# An antibody Fv against a PPOX class F420-dependent oxidoreductase

An arginine on a strand of the target, a PPOX class F420-dependent oxidoreductase from Actinomycetota, was the landmark of this site. Arginine offers a binder both a charged tip for pairing and a long stem for packing. Every structure and binding outcome described here was computed rather than measured.

Target sequence: MAIYENQYVSITTYTKDGSEKNCPIWIVGLDNKELGFTTDSTSWKVRRISHTPRVELRPCDSRGNVVEGTEVVSGFARLVSGHEFQTVHDAVKAKYGFQFSLIVFLGGIKNFFRKVSSSSCGVIITVD

Starting Fv: VH: QVQLVQSGAEVKKPGASVKVSCKASGYFFTSSDINWVRQAPRQGLEWMGMIAMVGRYRRYAQKFKDRVTMTRDTSTSTVYMELSSLRSEDTAVYYCARRRFDDLGYIIIDYWGQGTLVTVSS VL: DIVMTQTPLSLSVTPGQPASISCRSSESFDGFLGNSNLYWYLHKPGQPPQLLIYLVSNRYSGVPDRFSGSGSGTDFTLKISRVEAEDVGVYYCMQSSTTPLTFGGGTKVEIK

Numbering runs sequentially along each chain. Binder residues are marked VH or VL, and all others belong to the target. In the starting model, Arg54 formed a salt bridge with VH Asp33 and lay against VH Ala52 and VH Val54. CDR-H3 covered Phe76, while CDR-L1 reached toward Asn32 and Glu34. Each step tested a mutation against the baseline, the best design up to that point.

## CDR-H2, CDR-L1 and CDR-H1

The binder with VH p.Gly55Ser was predicted to underperform the baseline by a wide margin. The glycine had only grazed Tyr14 and Glu56, and the variant could not be placed reliably on the target. Glycine allows backbone angles that other residues resist, so its value may have lain in shaping the loop.

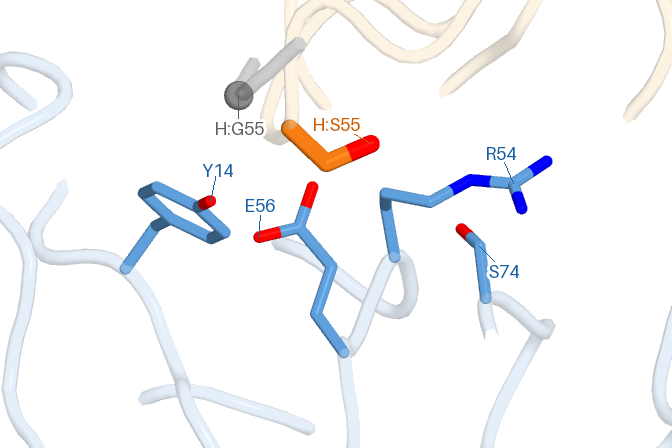
VH p.Gly55Ser, with the old residue in gray, the new side chain in orange, and target Tyr14, Arg54, Glu56 and Ser74 in blue. These views use one predicted model apiece and draw its polar contacts as dashes; some don't hold up in repeat predictions, and the text doesn't count them.

The VL p.Asp30Tyr variant was modelled as a worse binder than the baseline. The aspartate had been linked to Asn32 by a backbone hydrogen bond, whereas the tyrosine variant had no dependable pose. A bulky ring may have disturbed the way the two loops met.

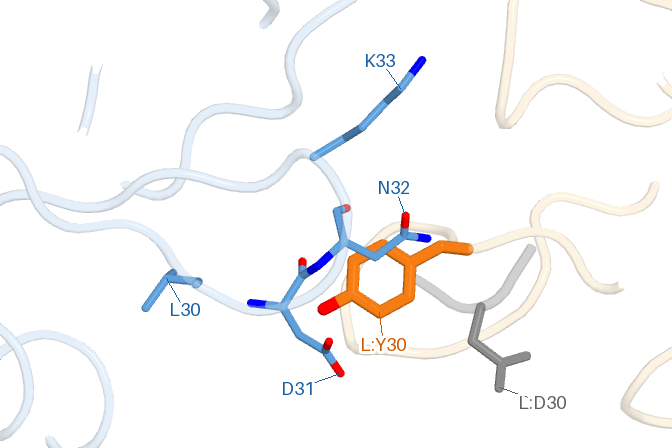
VL p.Asp30Tyr, overlaid on the earlier pose, near target Leu30, Asp31, Asn32 and Lys33.

Against the baseline, the VH p.Ser31Asn variant lost on predicted affinity. The serine had made only glancing contact with His51, Pro53 and Phe76, and the new pose was uncertain. The contacts did not explain the loss.

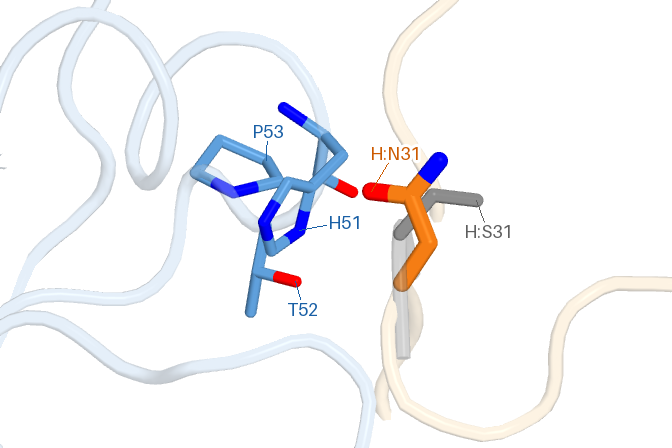
VH p.Ser31Asn beside target His51, Thr52 and Pro53.

The binder with VH p.Ala52Val fell far short of the baseline in computed binding. Alanine's methyl group had rested on Arg54, and with valine no convincing complex emerged. Valine branches right next to the backbone, and there was probably too little room for it.

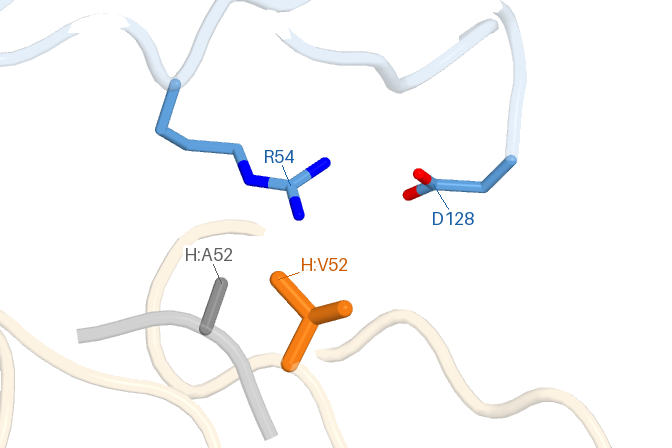
VH p.Ala52Val with target Arg54 and Asp128.

## CDR-H3 and the other VH loops

The VH p.Phe101Lys variant was predicted to be a worse binder than the baseline. The ring had lain across Pro53, Phe76, Ala77 and Arg78, while the lysine variant could not be positioned with confidence. A positive charge probably suited neither this largely nonpolar patch nor the nearby Arg78.

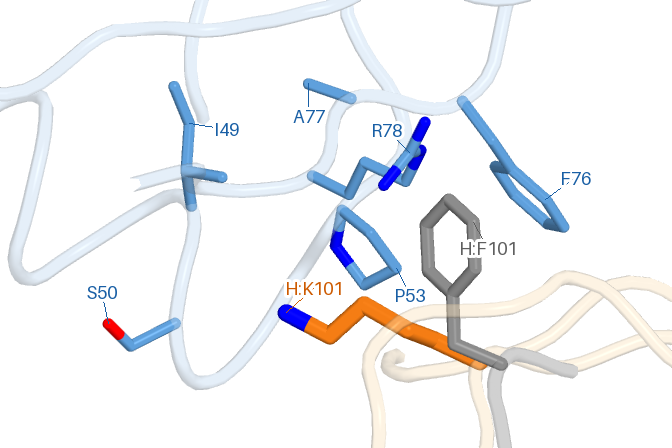
VH p.Phe101Lys facing target Pro53, Phe76, Ala77 and Arg78.

Against the baseline, the VH p.Phe28Thr variant lost on modelled affinity. Phenylalanine had leaned on Lys16 and His51, whose stem and ring make good partners for an aromatic face. Threonine was probably too short to do the same, though its pose was too uncertain to confirm this.

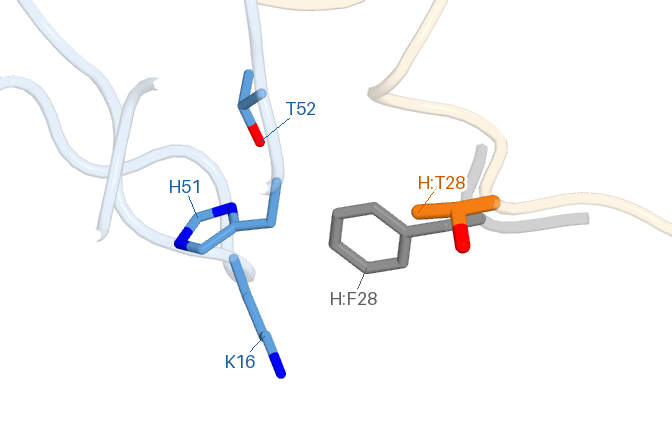
VH p.Phe28Thr near target Lys16, His51 and Thr52.

The binder with VH p.Arg99Tyr was expected to underperform the baseline. The binder's arginine had formed a salt bridge with Asp128, despite sitting near the like charge of Arg54. The tyrosine variant gave no trustworthy pose, and losing the bridge may have cost more than relieving the repulsion saved.

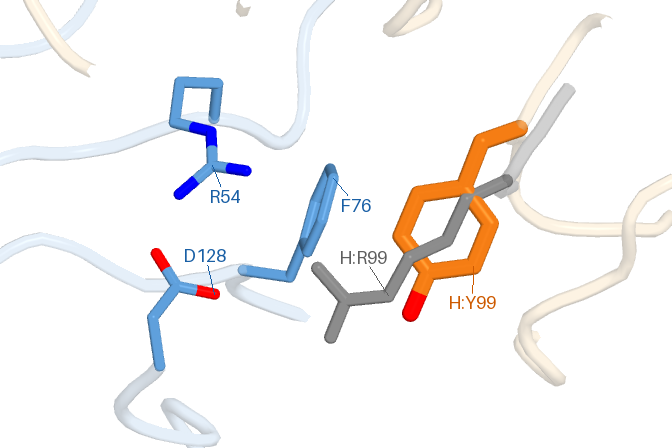
VH p.Arg99Tyr among target Arg54, Phe76 and Asp128.

The VH p.Gly55Glu variant was computed to be a far worse binder than the baseline. Glycine's light touch on Tyr14 and Glu56 gave way to an unresolved pose. Repulsion from Glu56 was possible, but neutral serine had also fared badly, which pointed to the loss of glycine itself.

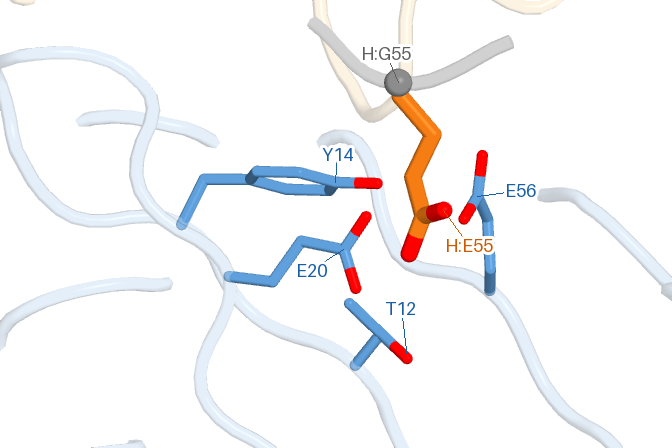
VH p.Gly55Glu, overlaid on the earlier pose, near target Thr12, Tyr14, Glu20 and Glu56.

Against the baseline, the VH p.Phe101Leu variant won on predicted affinity by a large margin and became the new baseline. Leucine kept the packing on Pro53 and Phe76 but gave up that on Ala77 and Arg78. Elsewhere, VL Phe32 left Glu84. The gain thus came without added contacts. Taken with the lysine result, it suggested that a compact, uncharged, hydrophobic side chain fitted best.

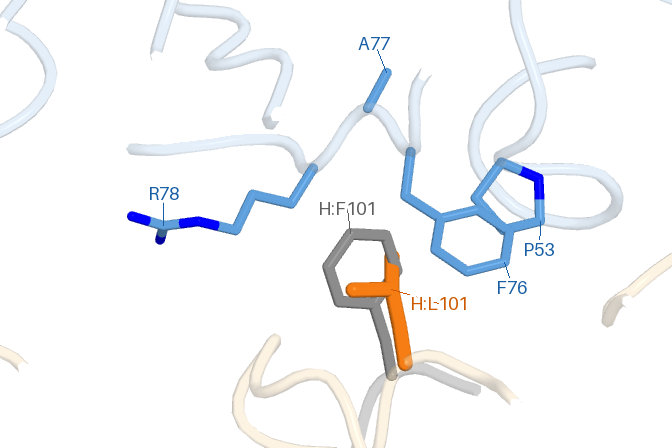
VH p.Phe101Leu facing target Pro53, Phe76, Ala77 and Arg78.

The binder with VH p.Gly55His was predicted to underperform this baseline severely. Where glycine had skimmed Tyr14 and Glu56, histidine yielded no reliable arrangement. Small, acidic and aromatic replacements had all fared alike, consistent with a position that lacked the space or backbone geometry for a side chain.

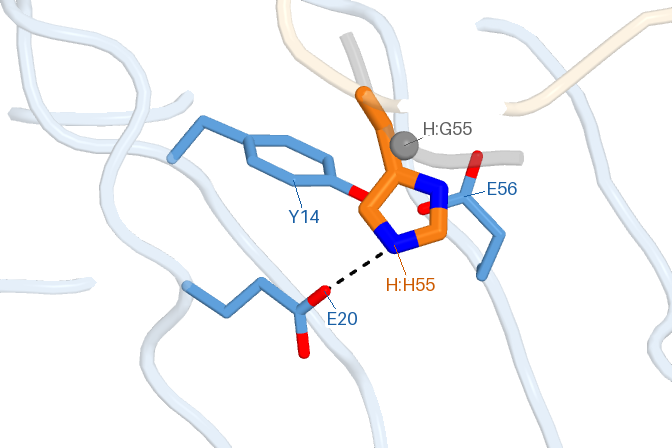
VH p.Gly55His beside target Tyr14, Glu20 and Glu56.

## The rim at CDR-L1 and CDR-H1

The VL p.Phe32Arg variant was modelled as a better binder than the baseline, and the mutation was carried forward. In the preceding model, phenylalanine had met Asp31 through packing and a backbone hydrogen bond. Arginine instead lay along Glu34 and formed a salt bridge with Glu84, while VH Tyr57 gained contact with Arg54. The acidic surroundings apparently favored a positive charge, even with Arg78 close by.

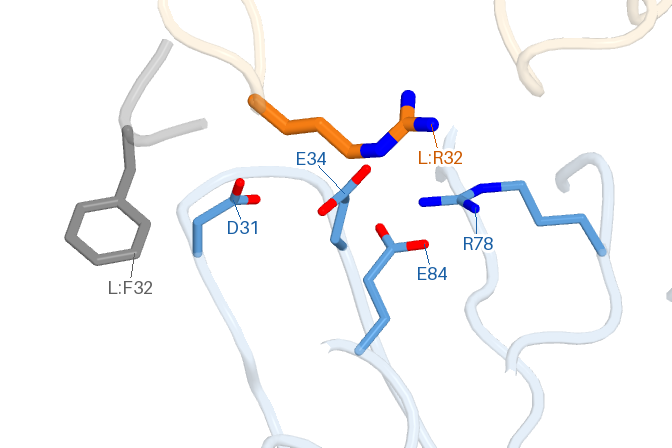
VL p.Phe32Arg, with the earlier binder overlaid on the variant's pose, near target Asp31, Glu34, Arg78 and Glu84.

Against the baseline, the VH p.Thr30Leu variant won on computed affinity, and this mutation was also kept. Threonine had packed against Thr52 and hydrogen-bonded to it, whereas leucine merely brushed Thr52 and the stretch from Thr15 to Gly18. VL Asp30 regained its backbone hydrogen bond to Asn32, but the local contacts did not account for the improvement.

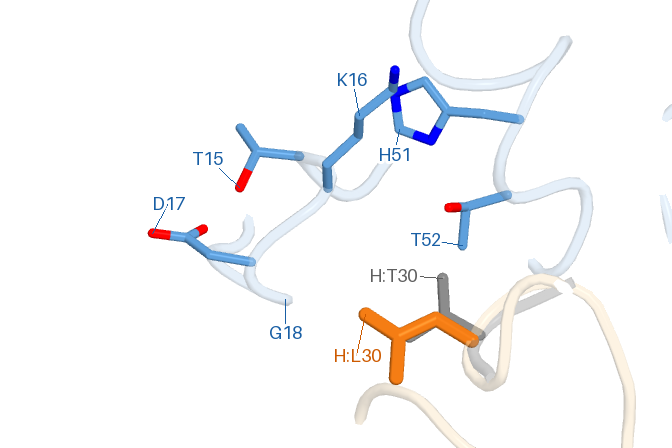
VH p.Thr30Leu near target Thr15 to Gly18, His51 and Thr52.

## The target's strands around Arg54 and Phe76

The binder with VH p.Tyr57Phe roughly matched the baseline in predicted binding, so tyrosine stayed. Either ring packed against Arg54, Ser74 and Asp128, suggesting that the hydroxyl added little. Elsewhere, VH Arg59 gained a hydrogen bond to the Asp128 backbone, and VL Asp30 lost its bond to Asn32.

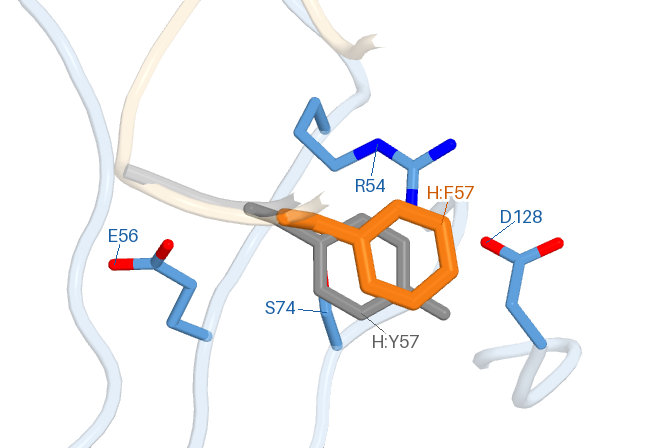
VH p.Tyr57Phe with target Arg54, Glu56, Ser74 and Asp128.

The VH p.Ala52Gln variant was expected to be a far worse binder than the baseline. Glutamine retained alanine's contact with Arg54 and added a hydrogen bond to Ser74, but the pose shifted and VH Tyr57 came away from Ser74 and Asp128. As with valine, extra bulk was the likely problem. A new hydrogen bond need not repay the packing lost around it.

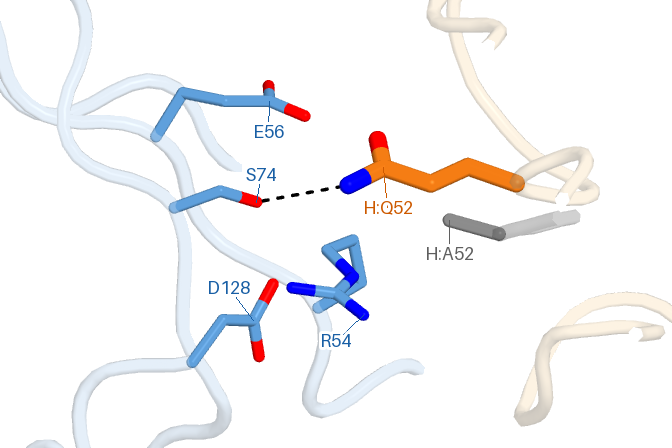
VH p.Ala52Gln among target Arg54, Glu56, Ser74 and Asp128.

Against the baseline, the VH p.Arg99Ser variant lost heavily on modelled affinity. Arginine had paired with Asp128 and rested on Phe76, whereas serine made no lasting contact. The binder shifted, and VL Asp30 lost its bond to Asn32. Neither serine nor tyrosine could supply the salt bridge, a plausible reason for both losses.

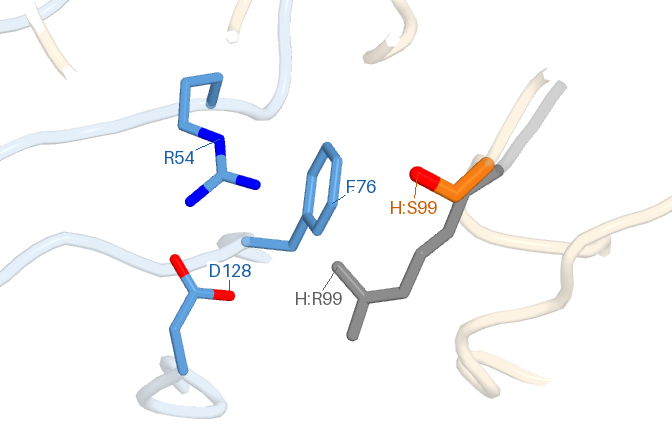
VH p.Arg99Ser among target Arg54, Phe76 and Asp128.

The binder with VH p.Gly105Gln was predicted to underperform the baseline. Glutamine packed against Arg78, which glycine had scarcely reached, but VH Arg99 came off Phe76 and VL Asp30 lost its bond to Asn32. The added contact seemed to come at the expense of more useful ones.

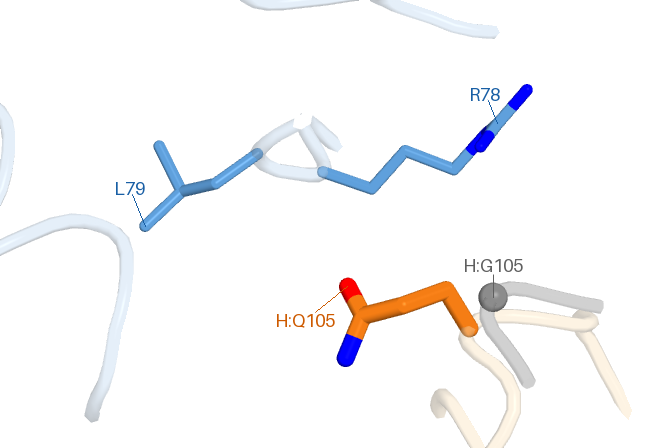
VH p.Gly105Gln beside target Arg78 and Leu79.

## The interface as a whole

The best design in the series carried VH p.Thr30Leu + VH p.Phe101Leu + VL p.Phe32Arg. It was predicted to bind far better than the start, and its interface was modelled with confidence.

Final Fv: VH: QVQLVQSGAEVKKPGASVKVSCKASGYFFLSSDINWVRQAPRQGLEWMGMIAMVGRYRRYAQKFKDRVTMTRDTSTSTVYMELSSLRSEDTAVYYCARRRLDDLGYIIIDYWGQGTLVTVSS VL: DIVMTQTPLSLSVTPGQPASISCRSSESFDGRLGNSNLYWYLHKPGQPPQLLIYLVSNRYSGVPDRFSGSGSGTDFTLKISRVEAEDVGVYYCMQSSTTPLTFGGGTKVEIK

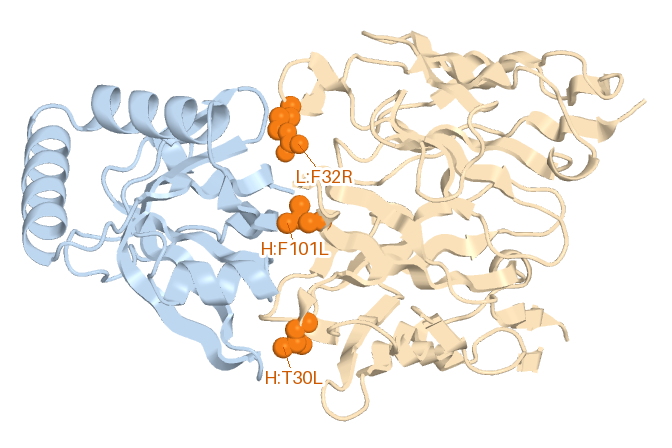
The whole final complex, with the target in pale blue, the binder in pale orange and the side chains that differ from the start as orange spheres.

The predictions favored a close fit around Arg54, with an acid at VH 33 to pair with its charge, a small alanine at VH 52 and glycine at VH 55. Tyrosine and phenylalanine served about equally at VH 57. Around Phe76, they favored leucine at VH 101 over phenylalanine or lysine, together with arginine at VH 99 to reach Asp128. VH Val54 and VH Ile107 added nonpolar packing, although they, like VH Asp33, were never varied.

At the rim, the models preferred phenylalanine at VH 28 against Lys16 and His51, leucine at VH 30, serine at VH 31, and aspartate at VL 30 beside Asn32. They also preferred arginine at VL 32, which in the final model lay against Glu34 and Arg78 and no longer showed the Glu84 salt bridge.

The predictions argued against adding a side chain at VH 55, enlarging VH 52 or VH 105, placing a positive charge at VH 101, or removing the one at VH 99. At this site, they favored side chains that fitted the available space over those that gained a contact while disturbing their neighbors.